Side chain swaps in a minibinder for holo-[acyl-carrier-protein] synthase

The target was a bacterial holo-[acyl-carrier-protein] synthase: MILGLGVDIVQISRIEAALKRHGRRFENRLFTAEELAYCRKRPRPALHLAGRFAAKEAASKALGTGMRGVSFREIEIIREPSGRPGLRFHGRAAEVARALGVRTAFVSLSHEQGVAVAVVVLEG

The starting design was a 67-residue minibinder: MIRLGIRLSDFSPEFWEKIAEIVRNGGEPKVRKDEKGNYVLYIYEPVEDVYYTMDGEVVPVEEVESR

Predicted starting complex, target first:
């Protein structure tokens, strides 16, 4: 049963600008250490950080909270054994997901045309 | 930052189930700009090898990927 769906699109250049302006403060506020470690190993880290930003926003829409009720770090994009992206909820985001009856979360990402886009599906 | 807010009420229940199936099967979103500079979102369906628009229209792969 589909409990929620969210979509978000983020300009990669805006993530690049935020990184340049705020550096580690921006990174540490929005991303987990695991997310940063993965993205920093990529040739263009900002592209992958923008993807995770879009995915966190999409997940917050799927939860029905937006980012008002949960923080960015509470919605973690992970790498599944298959190499596909997945989602892990922490803290308040986990509480909301549990209250909604979420059993499985799916995320799909892509980057092109200067944007990152993410789709999140929550199922019970 | 450009955000697309999409509500479940913007689509039929059948389309929501189709999007979920596509994402579950590893289908990817694809974005193109229209002539006005607006983003158009497509979802790739890997089993059928087609794209869907957010209105539920089926679009051949070559039409999306040529843009």
């Amino acid at each position: 049963m589909i409990l929620g769906l969210g979509v978000d699109i983020v300009q990669i250049s805006r993530i690049e600008a935020a990184l340049k302006r705020h550096g580690r403060r921006f990174e540490n506020r929005l991303f987990t250490a695991e997310e940063l470690a993965y993205c920093r190993k990529r040739p263009r880290p900002a592209l992958h950080l923008a993807g995770r930003f879009a995915a966190k926003e999409a997940a917050s829409k799927a939860l029905g909270t937006g980012m008002r009720g949960v923080s960015f770090r509470e919605i973690e994009i992970i790498r599944e054994p298959s190499g596909r992206p997945g989602l892990r909820f922490h803290g308040r985001a986990a509480e909301v997901a549990r209250a909604l009856g979420v059993r499985t979360a799916f995320v799909s990402l892509s980057h092109e045309q200067g944007v990152a886009v993410a789709v999140v599906v929550l199922e019970g | 930052m450009i955000r697309l807010g999409i509500r479940l009420s913007d689509f039929s229940p059948e389309f929501w189930e189709k999007i979920a199936e596509i994402v579950r099967n590893g289908g990817e979103p694809k974005v193109r700009k229209d002539e006005k500079g607006n983003y158009v979102l497509y979802i790739y369906e890997p089993v059928e090898d087609v794209y869907y628009t957010m209105d539920g229209e089926v679009v051949p792969v070559e039409e999306v990927e040529s843009r």

The site lay mostly along the target's beta strands, where L5, V7, I9, F106, V117, V119 and V121 offered a hydrophobic surface, accompanied by the charged K61, E112 and E123. All structures and binding effects here were computed, not observed. Each candidate was compared with the best design so far, called the template.

The first candidate combined V23I and K30E, and the predicted outcome was a loss of affinity. V23, in the binder's first helix, had rested against target F106, V119 and V121, while K30, in its first strand, had formed a salt bridge with target E112. No reliable pose emerged, so crowding by isoleucine and repulsion between glutamates were only possible explanations.

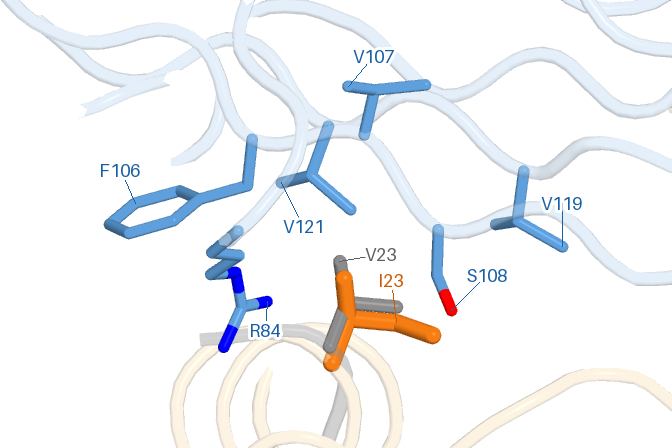
V23I near target F106, V119 and V121, with the old side chain gray, the new one orange and target residues blue. Here and below, any dashes link polar atoms that lie close in one sampled model; the text follows the consensus of the predictions, so the two can differ.

The G5A and D49N form was predicted to grip the target about as tightly, and the template stayed. Binder G5, in the N-terminal loop, had only grazed target K61, and alanine made no lasting contact. Position 49, in the third strand, had no steady partner either way.

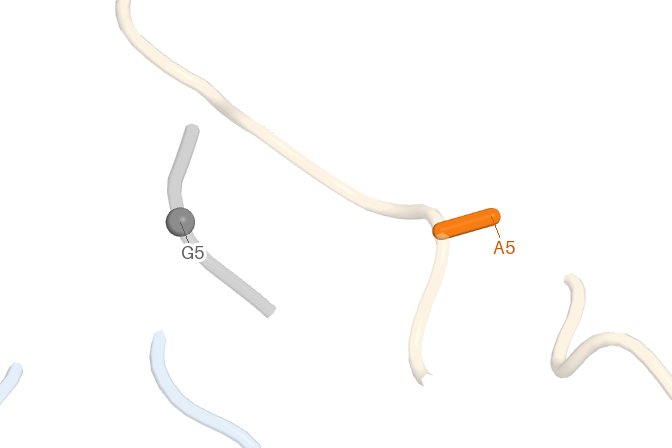
G5A, with the old binder laid onto the new pose and no target residue near enough to draw.

I6Y appeared favorable to predicted binding and entered the template. Isoleucine had merely brushed target L5 and V7, whereas tyrosine packed against V7 and the two backbones shared a hydrogen bond. Binder L4 also gained a backbone bond to target I9, and binder R3 a salt bridge to target D8, though it came near the like charge of target K61. Binder W16 and L41 lost some packing, but better seating of the loop along the target strand may have outweighed that.

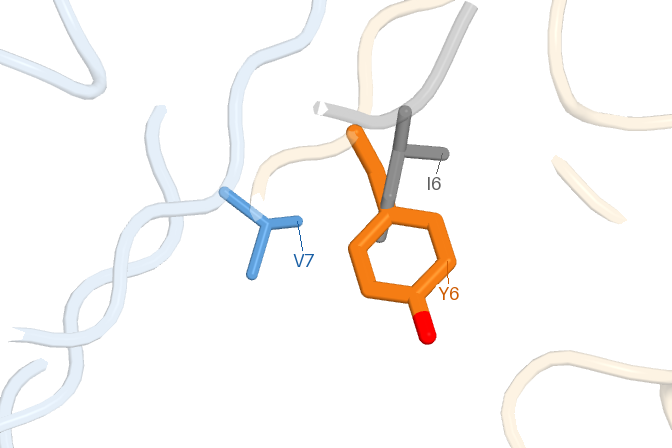
I6Y beside target V7.

For R7W with V23Y, the prediction was a large loss of affinity. Binder R7 had only skimmed target L5 and K61, while V23 had nestled among target F106, V107, V119 and V121. A tyrosine ring may have been too large there, though the candidate had no dependable pose and neither swap was tested alone.

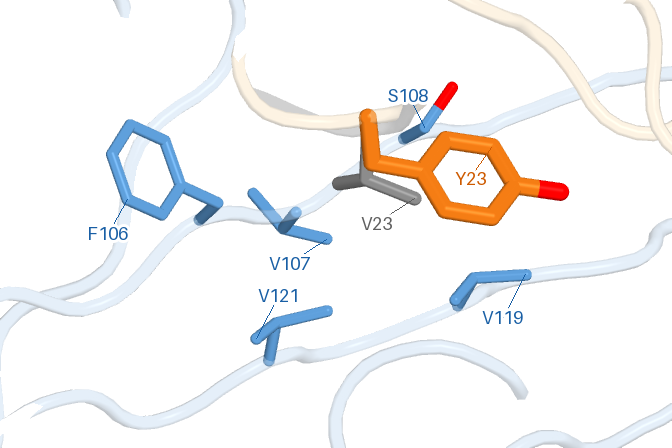
V23Y among target F106, V107, V119 and V121.

The Y6V and K30V form was modelled to grip far less tightly and could not be placed with certainty. It gave up both the ring that lay against target V7 and the positive charge that paired with target E112. Either loss could have mattered.

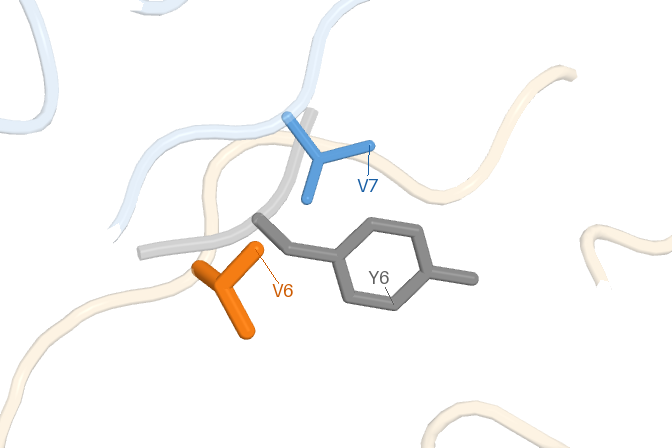
Y6V beside target V7.

Placed in the template, R7E and R24D seemed strongly unfavorable to computed binding. R24, in the binder's helix, had leaned on target F106 and formed a salt bridge with target E123. The new pose was uncertain, but an aspartate there would plausibly be repelled by that glutamate. The effect of reversing the charge at position 7 could not be separated out.

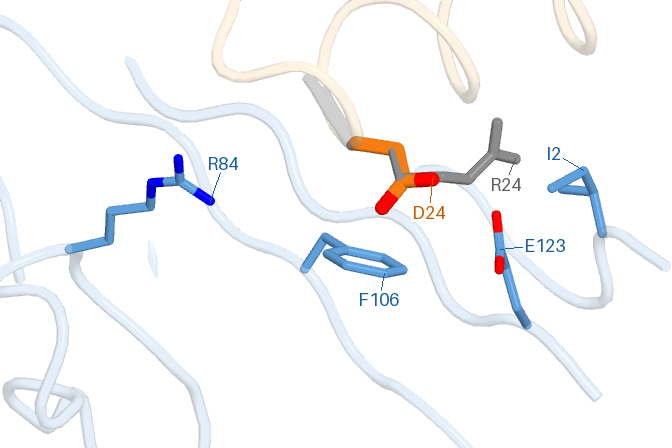
R24D with target I2, R84, F106 and E123.

I2N with G5S brought a predicted gain of affinity, and both loop swaps were carried forward. Asparagine gave up faint contacts with target I9 and Q11, while serine lightly touched target V7, D8 and K61. Binder R3 lost its closeness to the like-charged target K61, but also its salt bridges to target D8 and E57. The contacts did not clearly explain the gain.

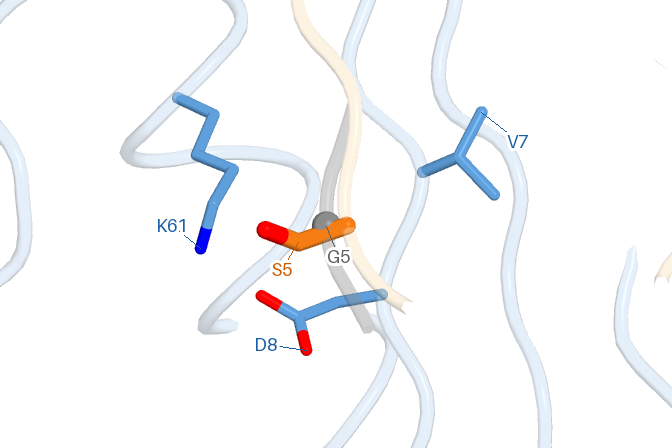
G5S near target V7, D8 and K61.

The L8I and E45D form was predicted to hold more tightly and became the template. In the loop, I8 kept leucine's packing and backbone hydrogen bond with target L5 and added packing against target G4. Position 45, in the second strand, made no steady contact, so the shape of isoleucine was the likelier, though unproven, cause.

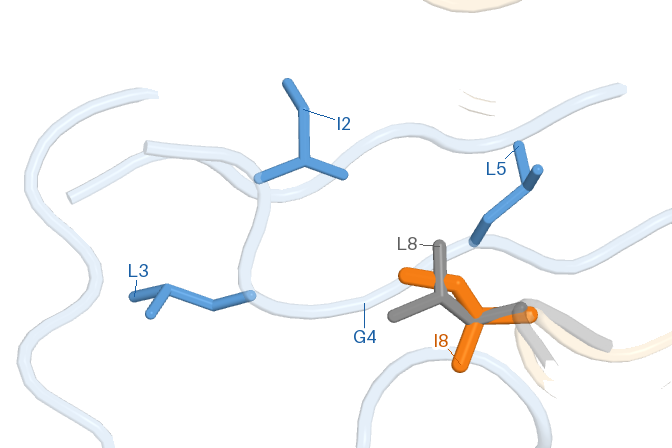
L8I beside target I2, L3, G4 and L5.

I8R on its own looked very unfavorable to predicted binding. Arginine kept the backbone bond to target L5 and added a hydrogen bond to the backbone of target L3, but the packing against target G4 and L5 disappeared. This spot apparently suited a compact hydrophobic group better than a long, charged one.

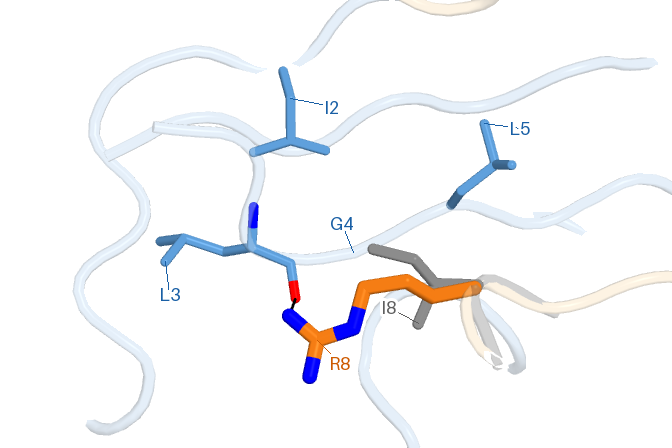
I8R beside target I2, L3, G4 and L5.

The computed outcome for P29S with K30H was a steep loss of affinity, with no trustworthy pose. P29, in the binder's first strand, had fitted against target S108, L109, V117 and V119. Serine offered less nonpolar surface and less rigidity, and a mostly neutral histidine was probably a poor replacement for lysine opposite target E112.

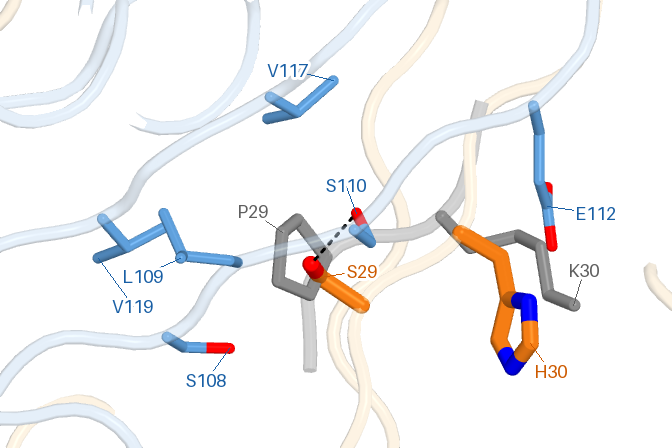
P29S and K30H with target S108, L109, S110, E112, V117 and V119.

With G27E and P29W, the binder was expected to grip far more weakly. The backbone of G27, in the loop before the first strand, had hydrogen bonded to target S108. Both swaps added bulk where the binder had lain close to the target, which suggested crowding, although no reliable pose was available to confirm it.

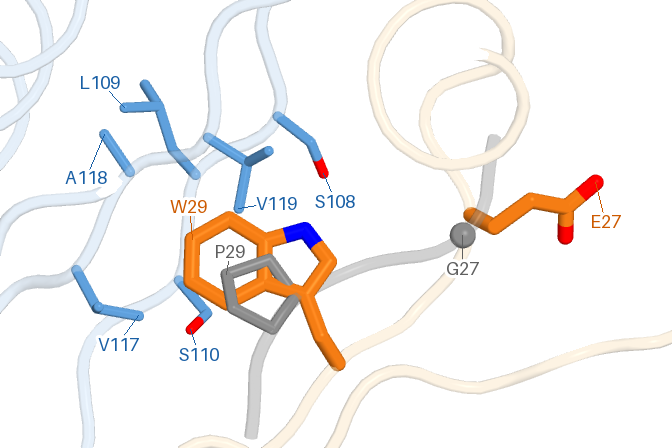
P29W and G27E laid onto the earlier design's pose, near target S108, L109, S110, V117 and V119.

The reversal Y6I appeared highly unfavorable to modelled binding. Isoleucine packed against target I9 instead of V7, and the backbone bond to target V7 vanished. Binder I8 also lost its backbone bond to target L5 and its packing against target G4. New contacts from binder F11 and W16 did not compensate, supporting the idea that tyrosine helped align the loop.

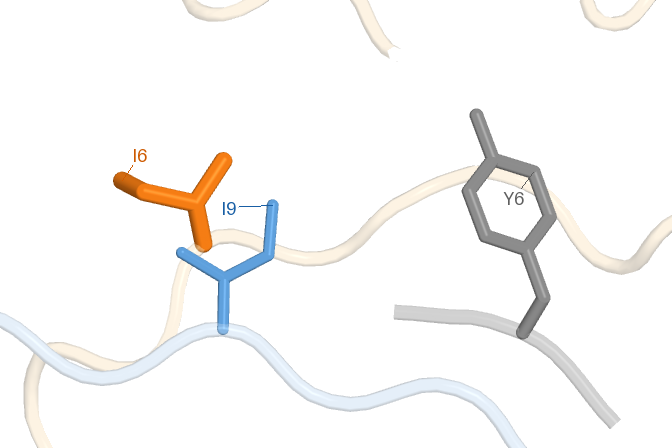
Y6I near target I9, with the old binder laid onto the new pose.

E17L with L41T gave essentially no change in predicted affinity, and neither was kept. Helix position 17 just brushed target I2 with either side chain. In the second strand, threonine traded leucine's packing against target V117 for glancing contacts with target V7, I9 and V117, suggesting some tolerance there.

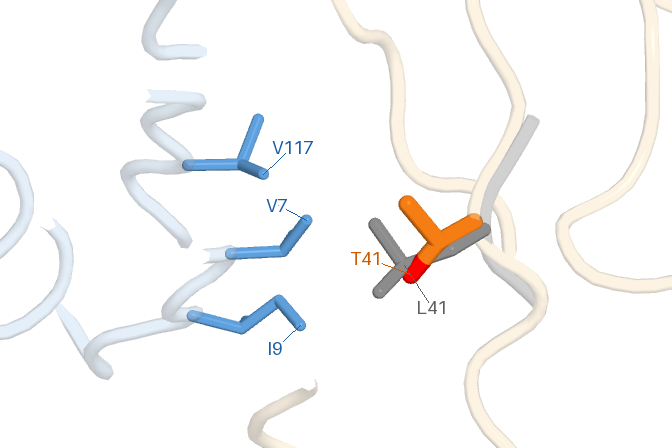
L41T near target V7, I9 and V117.

The V31N and L41I form was computed to grip about as tightly as the template, which stayed in place. In the first strand, N31 still lay against target V115 and V117 but lost the backbone hydrogen bond to target E112. I41 reached target V7 as well as V117, so small gains and losses may have cancelled.

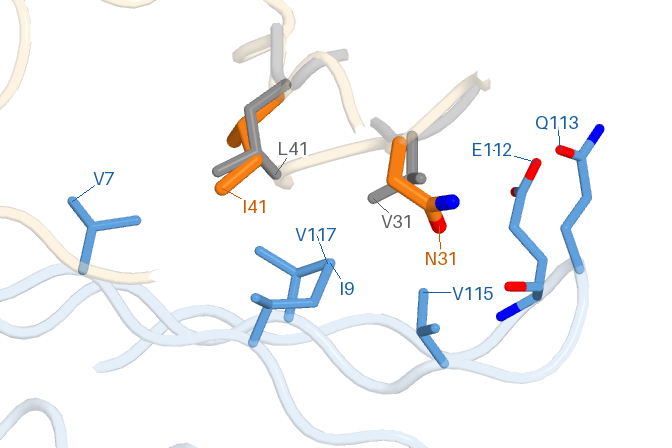
V31N and L41I with target V7, I9, E112, V115 and V117.

R7K and K33H seemed inconsequential for predicted binding and were not adopted. Lysine preserved arginine's charge and its light contacts with target L5, G6 and K61. H33, in the first strand, gained packing and a hydrogen bond with target Q113, while binder Y39 lost its bond to that residue's backbone, perhaps an even trade.

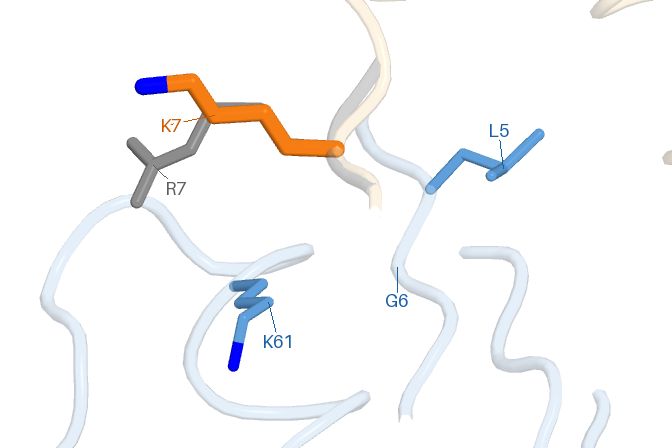
R7K near target L5, G6 and K61.

For I19V with R24D, a large drop in affinity was predicted, and the pose was unresolved. Valine shortened a helix side chain that had touched target L5, and aspartate again put a negative charge where arginine had paired with target E123. Both candidates containing R24D fared badly, which cast suspicion on it without isolating it.

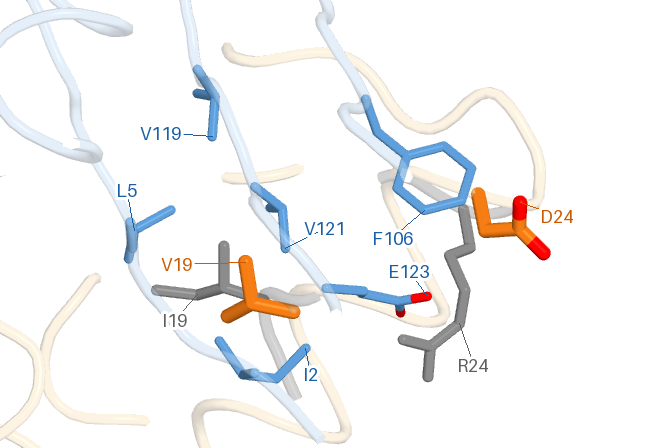
R24D and I19V with target I2, L5, F106, V121 and E123.

The Y6M and I8L form was predicted to hold much less tightly. Methionine retained the packing and backbone bond with target V7, while leucine kept its hold on target L5 but lost target G4. So small a change in contacts hardly explained so large a drop, but keeping the backbone bonds was evidently not enough.

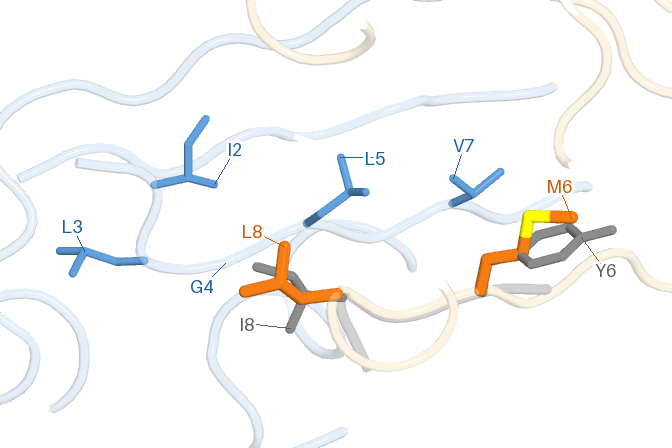
Y6M and I8L beside target I2, L3, G4, L5 and V7.

In the template, R24Q and L41K appeared unfavorable to predicted binding. Glutamine still lay against target F106, but met target E123 with a hydrogen bond in place of the salt bridge. K41 packed against target I9 instead of V117. The lost charge pair, or the new charge on a hydrophobic surface, could have been responsible.

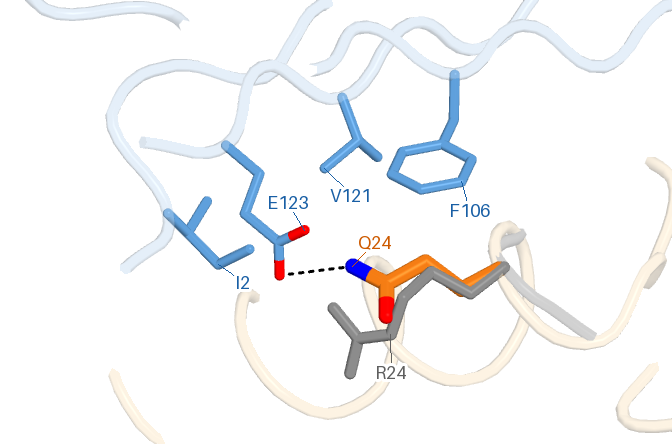
R24Q with target I2, F106, V121 and E123.

The best design overall carried I2N, G5S, I6Y, L8I and E45D, had a confidently modelled interface, and was predicted to bind far better than the start: MNRLSYRISDFSPEFWEKIAEIVRNGGEPKVRKDEKGNYVLYIYDPVEDVYYTMDGEVVPVEEVESR

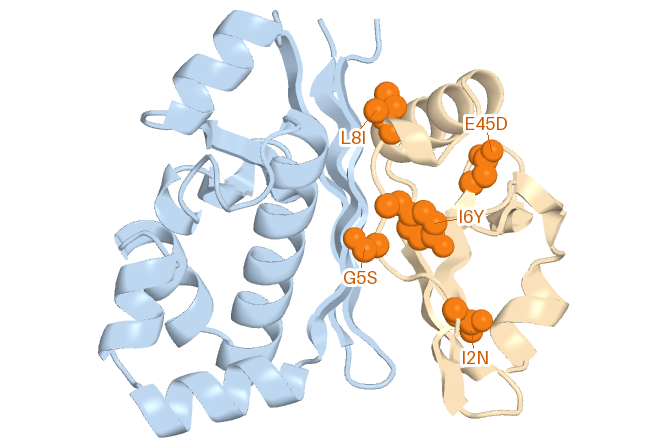
The final complex, with the target pale blue, the binder pale orange and side chains that differ from the start as orange spheres.

Against this target, the predictions favored a binder loop paired backbone to backbone with target L5 and V7, carrying tyrosine at position 6 and isoleucine at 8. Single swaps gave the clearest warnings, against isoleucine at 6 and arginine at 8.

The remaining preferences came from paired swaps and were less certain. The models favored compact residues at binder V23, G27 and P29, over the target surface around F106, S108 and V119, and positive side chains at binder R24 and K30, facing target E123 and E112. Binder positions 17, 31, 33 and 41 accepted some variation, although the candidate with lysine at 41 fell back. The changes to avoid were added bulk at the closely fitted positions and the removal or reversal of the charges facing those target glutamates.